The target was UPF0235 protein GX369_00725, from Archaea.

Target sequence: MALSTVLRTVQGGTEIDIMVTPNAKEPSIGEVDEWRHRLAIKVRAVPSEGRANREVCKLLQDILGQKVEILRGALDRHKTIMVPLEEDEVREKLEEALAQRR

Starting antibody Fv, with VH and VL each numbered sequentially: VH: QVQLQQSGPRLVRPSQTLSLTCAISGDSSSAIIIYWSWIRQSPSRGLEWLGRTLLKGERKNEYAVSVKSRITVNPDTSRNQFTLQLNSVTPEDTALYYCARATFKLGPGAFHYWGQGTLVTVSS VL: QSALTQPASVSGSPGQSITISCTGTSSFDERRFLVTWYQQHPDKAPKVLLYYNSQRASGVSSRFSGSKSGNTASLTISGLQAEDQADYHCSSVGGGFVEVFGGGTKLTVL

The predicted pose of the binder on its target:
Amino acid sequence: MALSTVLRTVQGGTEIDIMVTPNAKEPSIGEVDEWRHRLAIKVRAVPSEGRANREVCKLLQDILGQKVEILRGALDRHKTIMVPLEEDEVREKLEEALAQRR
Amino acid sequence: QVQLQQSGPRLVRPSQTLSLTCAISGDSSSAIIIYWSWIRQSPSRGLEWLGRTLLKGERKNEYAVSVKSRITVNPDTSRNQFTLQLNSVTPEDTALYYCARATFKLGPGAFHYWGQGTLVTVSS
Amino acid sequence: QSALTQPASVSGSPGQSITISCTGTSSFDERRFLVTWYQQHPDKAPKVLLYYNSQRASGVSSRFSGSKSGNTASLTISGLQAEDQADYHCSSVGGGFVEVFGGGTKLTVL
Repeated sequence: MALSTVLRTVQGGTEIDIMVTPNAKEPSIGEVDEWRHRLAIKVRAVPSEGRANREVCKLLQDILGQKVEILRGALDRHKTIMVPLEEDEVREKLEEALAQRR
Repeated sequence: QVQLQQSGPRLVRPSQTLSLTCAISGDSSSAIIIYWSWIRQSPSRGLEWLGRTLLKGERKNEYAVSVKSRITVNPDTSRNQFTLQLNSVTPEDTALYYCARATFKLGPGAFHYWGQGTLVTVSS
Repeated sequence: QSALTQPASVSGSPGQSITISCTGTSSFDERRFLVTWYQQHPDKAPKVLLYYNSQRASGVSSRFSGSKSGNTASLTISGLQAEDQADYHCSSVGGGFVEVFGGGTKLTVL
């Protein structure tokens, strides 16, 4: 599954590599870019603003049922997110969210 | 600076519930995910992590297998504190109890701040 | 089940270097085996020395260093001093985000 290329098990949780696409109508998760190994996340705001980061974290929290933290790329469209969940749990919830989007 | 101040009774009778409180002050950290844990220490078992909570945000508590059936860790965001409840105690629960704080950025299992410790004796 | 094994005691003379090991069972994933080291003097709470195997906590002397090979982490204390006499604990996060402590090592400075 494409999600395995964007998820990484670490001590205490799972890292998620994302890329943020600005100027969307509504925040949403998009497809995995298998070449870049990043999950697309659409937001209304510009990626480098604090508002964009809040939109990303709110969206992922709603999907994963757990608070998340931006580890790297706070000022960049390429971000790494941390969530204190096992990788299988993260993959399952993201797959459910992607399926419901369709 | 972050300070953790513990309170609670030091003597508990067998079969009763051990209850301790950890009050938090001075935490101005920018960390989003902060783990608040209870850890105990005894001569026979050394240091033993009991469980944790996320005081702020959506709750996901984890508990050590050895106490999972008897333990509850309760956050109290309004008082900036969290509690330990350990039910049905026996003399084997006699230990020095600590509350402690960790963050992902400084290591999710690295407790950089500890309470002062409370020696709890379980005895008739 | 998952445990961290430390030697019960280690000794050294002032000025020497000593090493304390912390070995996780095979249930630990070597790629994410990361250890925190604590120093504990009598009647005090443990104090973090190293986290993420080798990162020194604020204010910790460079005499304390850490390394890891496979599922064995090592704490090395160089230039041993009398005040280094203490208990040393390792810990790690296991499956299910359960914290595990080693049994502790008593360091005696002779």

All structures and binding effects described here were predicted by computation, and none was measured.

The first mutant, VH E58H in CDR-H2, was predicted to be about neutral, so the starting design remained the baseline. The glutamate had rested against Gly65 in a target loop, which the histidine only grazed. Neither that contact nor the negative charge seemed to matter much.

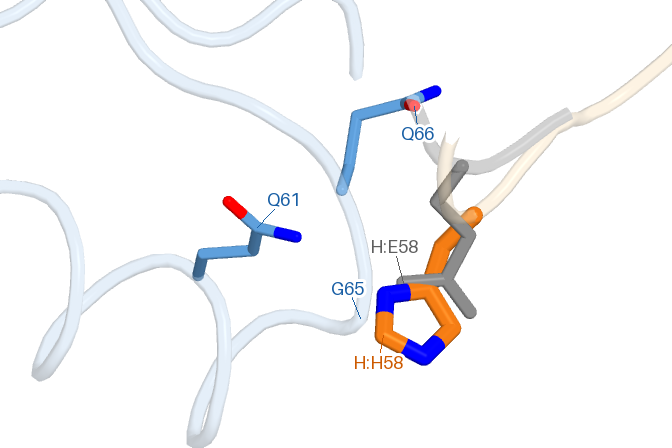
VH E58H near target Gln61, Gly65 and Gln66, with the old side chain in gray, the new one in orange and target residues in blue. The close-ups each come from a single predicted structure, whose polar contacts are dashed; the text follows the consensus of the predictions, so the two can differ.

VL F97V, in CDR-L3, was predicted to diminish binding sharply. The phenylalanine had lain across target Gly12, Gly13, Leu85 and Glu86, whereas the valine mutant could not be placed reliably on the target. A short, β-branched side chain probably could not span these two stretches of chain.

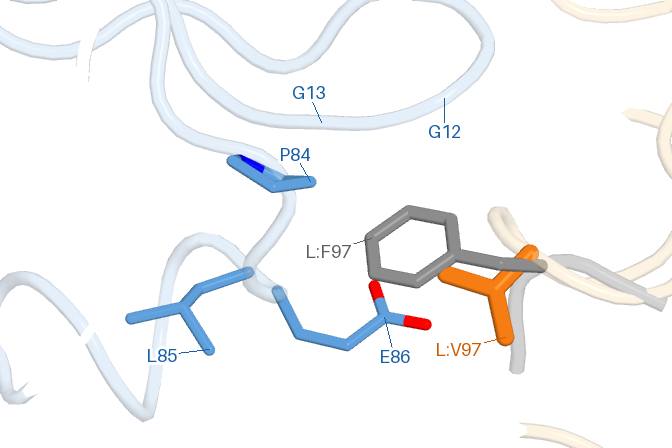
VL F97V overlaid on the baseline pose, with target Gly12, Gly13, Leu85 and Glu86.

Combining VH E58S with VL R32S and L34K in CDR-L1 was predicted to be deleterious. In the baseline, VH Glu58 met target Gly65, VL Arg32 lay against target Thr9 and Val10, and VL Leu34 touched target Gln11 and made a backbone hydrogen bond to it. No convincing complex emerged for the mutant. The earlier tolerance at VH 58 cast suspicion on the VL replacements, though none was isolated.

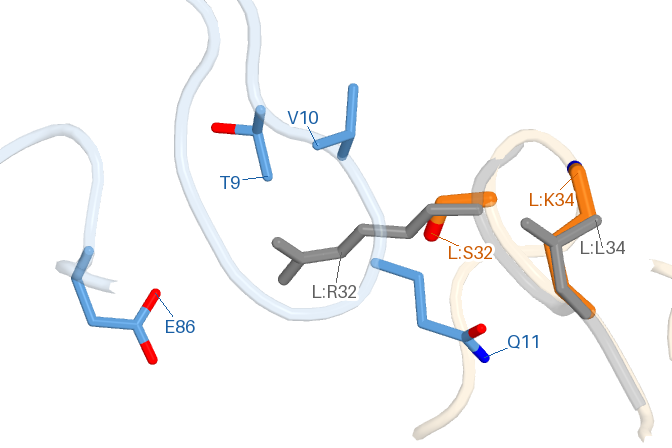
VL R32S and L34K overlaid on the baseline pose, with target Thr9, Val10, Gln11 and Glu86.

VL F97L was predicted to boost binding and became the baseline. Leucine covered the same target residues as phenylalanine, but the pose shifted. VH Ile32 gained a backbone hydrogen bond to target Glu69, and VH Tyr35 and Arg59 reached target Gly12 and Gln66, respectively. Meanwhile VH Pro108 left target Gln11 and Gly12, and VL Arg32 left target Thr9. Longer than valine yet smaller than phenylalanine, leucine may have let the Fv settle more comfortably.

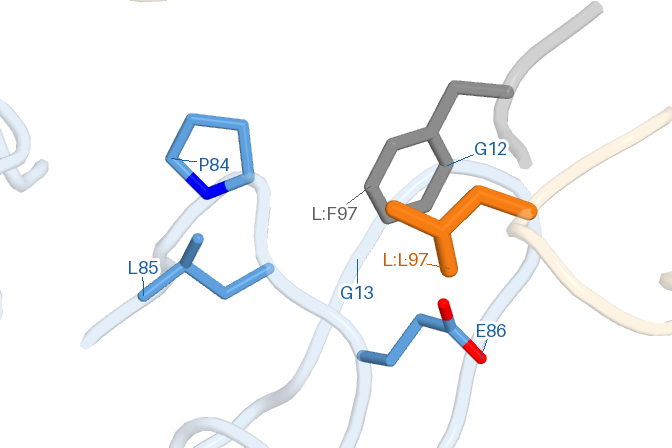
VL F97L beside target Gly12, Gly13, Leu85 and Glu86.

For VH I32S, in CDR-H1, the prediction was strongly deleterious. The isoleucine had leaned on target Lys67 and Glu69 while making its new backbone bond, and with serine the binding mode became uncertain. Serine has the same backbone groups, so the likelier loss was nonpolar bulk against the aliphatic stems of those charged residues.

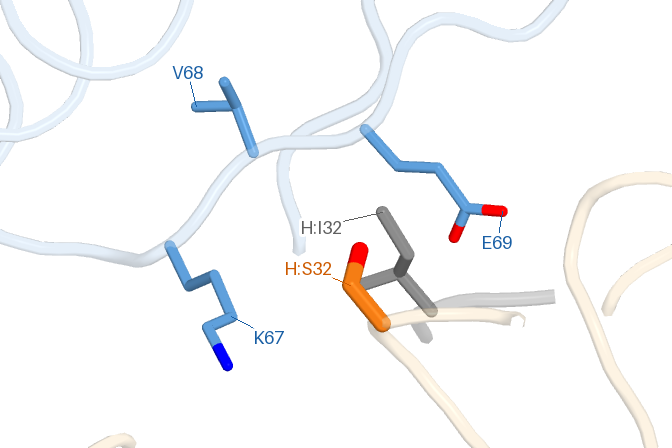
VH I32S beside target Lys67, Val68 and Glu69.

In CDR-H3, VH P108K was predicted to be beneficial, and it was carried forward with VL F97L. Proline had simply touched target Val10. Lysine kept that contact, formed a salt bridge with target Glu15 and made a main-chain hydrogen bond with the backbone of target Gln11. Its charge and its backbone NH, both absent in proline, plausibly outweighed the nearness of target Arg8 and Arg72. Among other adjustments, VL Arg32 regained target Thr9 and paired with target Asp88, while VL Tyr52 lost its hydrogen bond to target Glu15.

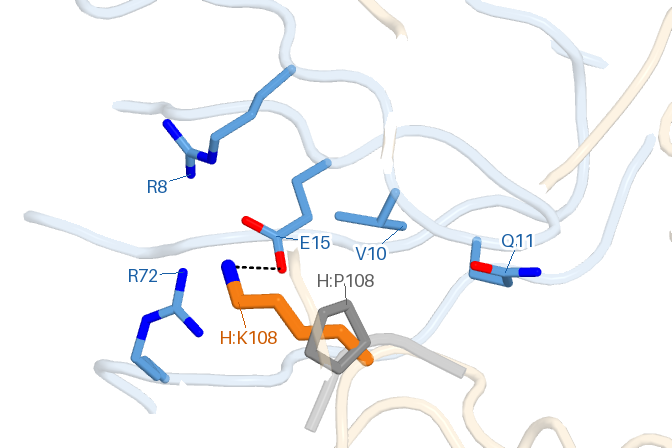
VH P108K among target Arg8, Val10, Gln11, Glu15 and Arg72.

A mutant joining VH F104L with VL R32H and L34K was predicted to diminish binding greatly. VH Phe104, in CDR-H3, had occupied a largely nonpolar patch formed by target Val10, Gln11, Gly12, Leu71 and Met82. VL Arg32 had formed salt bridges with target Glu87 and Asp88, and VL Leu34 had covered target Thr9 and Val10. The mutant had no dependable pose, and this result alone could not apportion the damage.

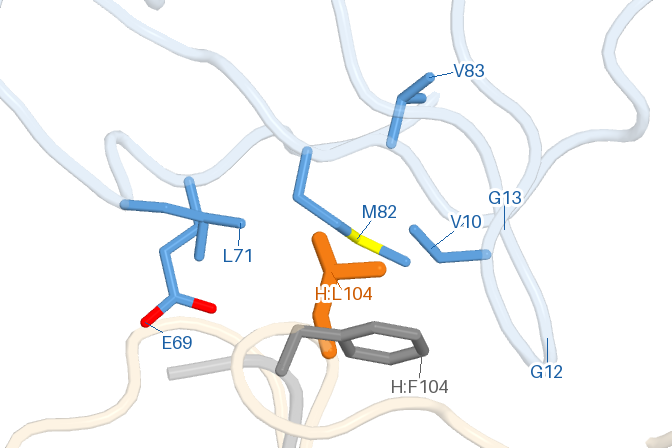
VH F104L overlaid on the baseline pose, with target Val10, Gly12, Leu71, Met82 and Val83.

VH F104L alone was predicted to be strongly deleterious, again without a well-defined complex. Hydrophobicity was apparently not enough: reaching from target Val10 to Leu71 and Met82, all on strands, probably took the broad face of the ring.

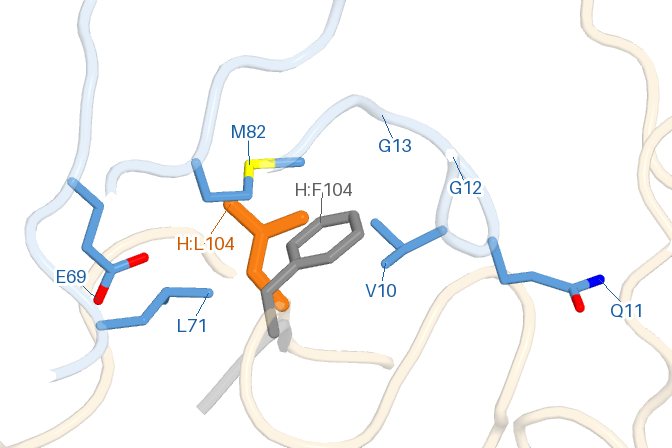
VH F104L overlaid on the baseline pose, with target Val10, Gln11, Gly12, Leu71 and Met82.

Next door, VH K105R was predicted to diminish binding. Lysine had lain along target Glu69 and Leu71. Arginine stayed against Glu69, adding a salt bridge to it and a hydrogen bond to the backbone of target Ile70, but gave up Leu71. These contacts looked attractive and did not readily explain the result.

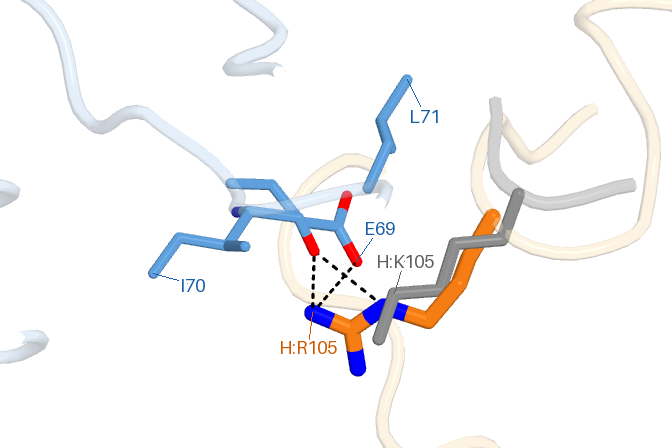
VH K105R beside target Glu69, Ile70 and Leu71.

The reversion VL L97F was predicted to be highly deleterious. Phenylalanine retained target Gly12, Leu85 and Glu86 and added Gly13. Elsewhere, VH Arg59 gained a hydrogen bond to the backbone of target Pro84, and VH Lys105 lost target Leu71. Such modest changes hardly accounted for the size of the effect, but its direction matched the earlier preference for leucine.

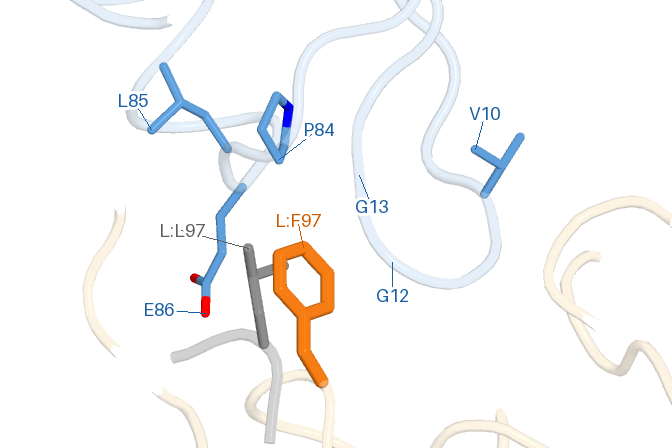
VL L97F beside target Gly12, Gly13, Leu85 and Glu86.

At the same position, VL L97Q was predicted to diminish binding severely, and no trustworthy pose was found. Glutamine is close to leucine in size, so its polar amide was probably a poor substitute for hydrocarbon against target Gly12 and Leu85.

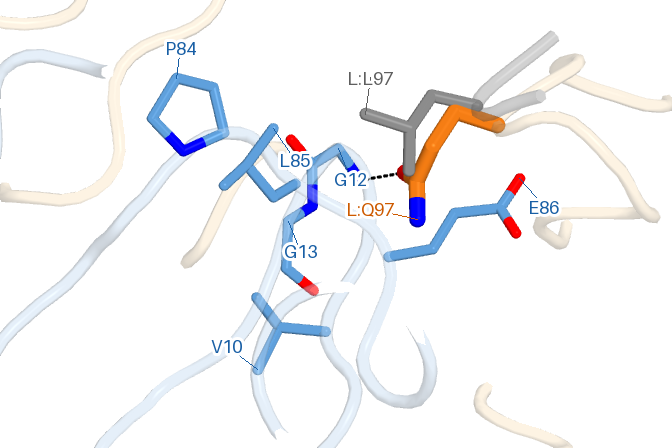
VL L97Q beside target Gly12, Pro84, Leu85 and Glu86.

Taken by itself, VL R32H was predicted to be very deleterious. Arginine had rested on target Thr9 and Glu87 and paired with Glu87 and Asp88 in the target helix; with histidine, the Fv's placement was unresolved. Being shorter and mostly uncharged, histidine presumably could not sustain those salt bridges.

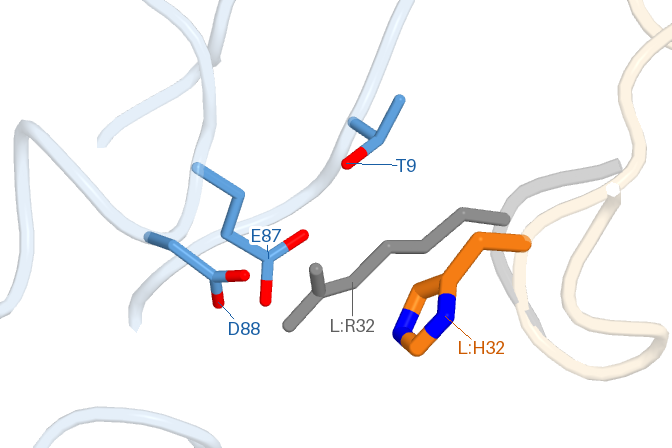
VL R32H overlaid on the baseline pose, with target Thr9, Glu87 and Asp88.

VH F104L and VL R32H, together with VL G95K in CDR-L3, were predicted to diminish binding steeply, with no reliable model of the complex. VL Gly95 had only brushed target Glu86. Since each of the other replacements had been very damaging alone, the mutant said little about the lysine.

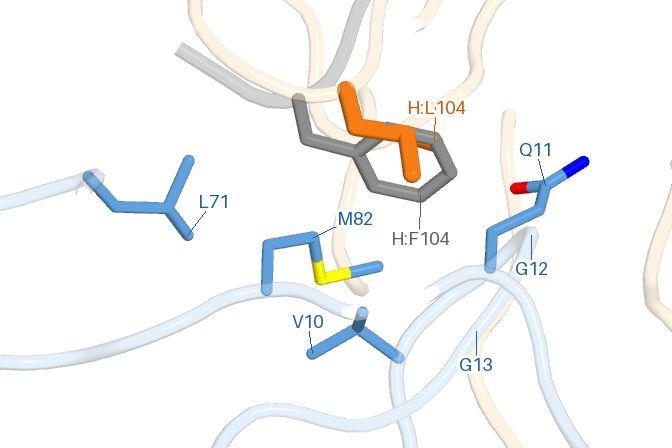
VH F104L among target Val10, Gln11, Gly12, Leu71 and Met82.

With VH K105I, the predicted effect was strongly deleterious. Where lysine had lain against target Glu69 and Leu71, isoleucine merely skimmed that strand. The losses also spread: VH Ile32 left target Lys67, VH Ile33 lost its backbone hydrogen bond to target Glu69, and VH Phe104 left target Val10. A short, branched, uncharged residue here seemed to unsettle both CDR-H1 and CDR-H3.

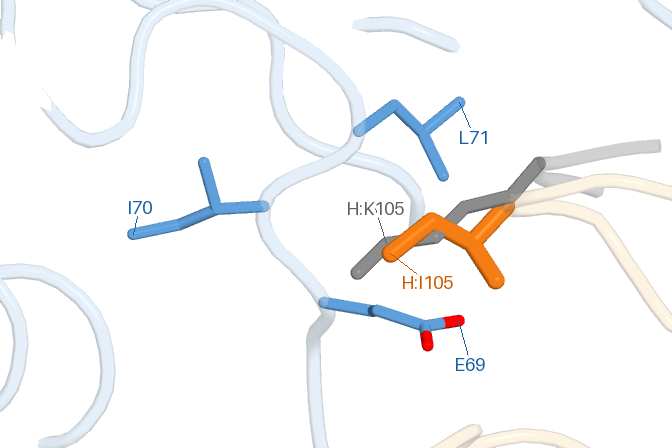
VH K105I beside target Glu69, Ile70 and Leu71.

The combination of VH K56N, VH K105R and VL G95K was predicted to boost binding, and all three entered the baseline. In CDR-H2, VH Lys56 had lacked a steady partner, whereas asparagine settled against target Lys67 and made a backbone hydrogen bond to it. VH Arg105 repeated its bonds with target Glu69 and Ile70, and VL Lys95, like the glycine, scarcely reached target Glu86. Because VH K105R alone had been unfavorable, the gain probably involved one or both of its companions. Removing a positive charge near target Lys67 was a plausible contribution, but no mutant isolated it.

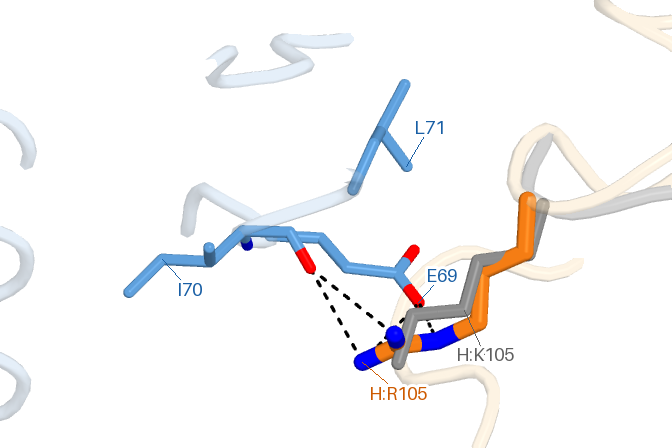
VH K105R with target Glu69, Ile70 and Leu71.

VH Y35F, in CDR-H1, was predicted to be deleterious. The ring still sat on target Gly12 and Pro84, but the hydrogen bond to the Gly12 backbone disappeared with the hydroxyl. VH Ile33 also lost target Met82, and VL Ser92 lost its backbone bond to target Gln11, although VL Leu97 picked up target Gly13. The hydroxyl probably helped hold this target loop in register.

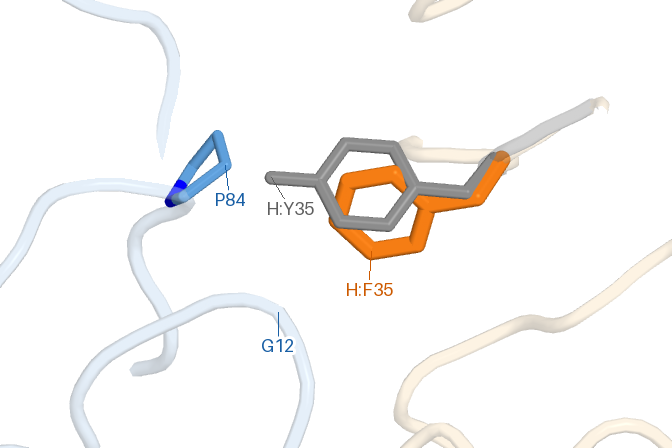
VH Y35F beside target Gly12 and Pro84.

The best design overall therefore carried VH K56N, K105R and P108K with VL G95K and F97L. It had a confidently modelled interface and was predicted to bind far better than the starting Fv.

Final design: VH: QVQLQQSGPRLVRPSQTLSLTCAISGDSSSAIIIYWSWIRQSPSRGLEWLGRTLLNGERKNEYAVSVKSRITVNPDTSRNQFTLQLNSVTPEDTALYYCARATFRLGKGAFHYWGQGTLVTVSS VL: QSALTQPASVSGSPGQSITISCTGTSSFDERRFLVTWYQQHPDKAPKVLLYYNSQRASGVSSRFSGSKSGNTASLTISGLQAEDQADYHCSSVGKGLVEVFGGGTKLTVL

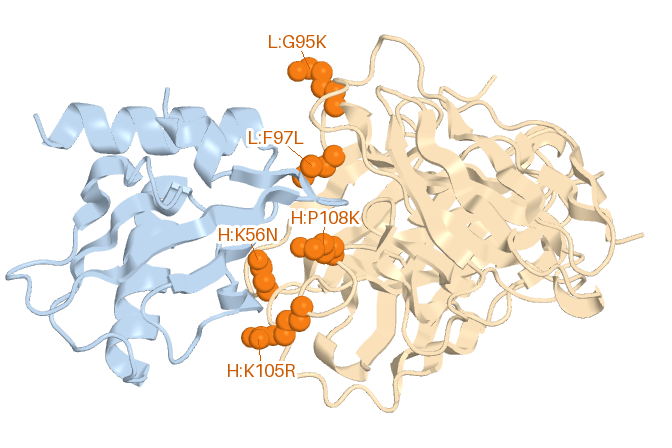
The whole final complex, with the target in pale blue, the Fv in pale orange and the side chains that differ from the start as orange spheres.

Taken together, the predictions favored a binder that surrounded the target's Gln11–Gly12 loop, with hydrogen bonds to Gln11 from VL Thr36, Ser91, Ser92 and Glu99, and well-fitted nonpolar side chains nearby. They preferred phenylalanine at VH 104 over target Val10, Leu71 and Met82, leucine at VL 97 against target Gly12 and Leu85, aliphatic bulk at VH 32 beside target Glu69, and tyrosine at VH 35 for the backbone of target Gly12.

They also favored long, positive side chains facing the target's acids: VL Arg32 for Glu87 and Asp88, VH Lys108 for Glu15, and lysine or arginine at VH 105 for Glu69, with arginine coming out ahead only alongside VH Asn56 and VL Lys95. VH 58 appeared more forgiving. The changes to avoid, by these predictions, were shrinking VH Phe104 or Ile32, removing the hydroxyl of VH Tyr35, placing a shorter, uncharged residue at VL 32 or VH 105, and making VL 97 smaller, aromatic or polar.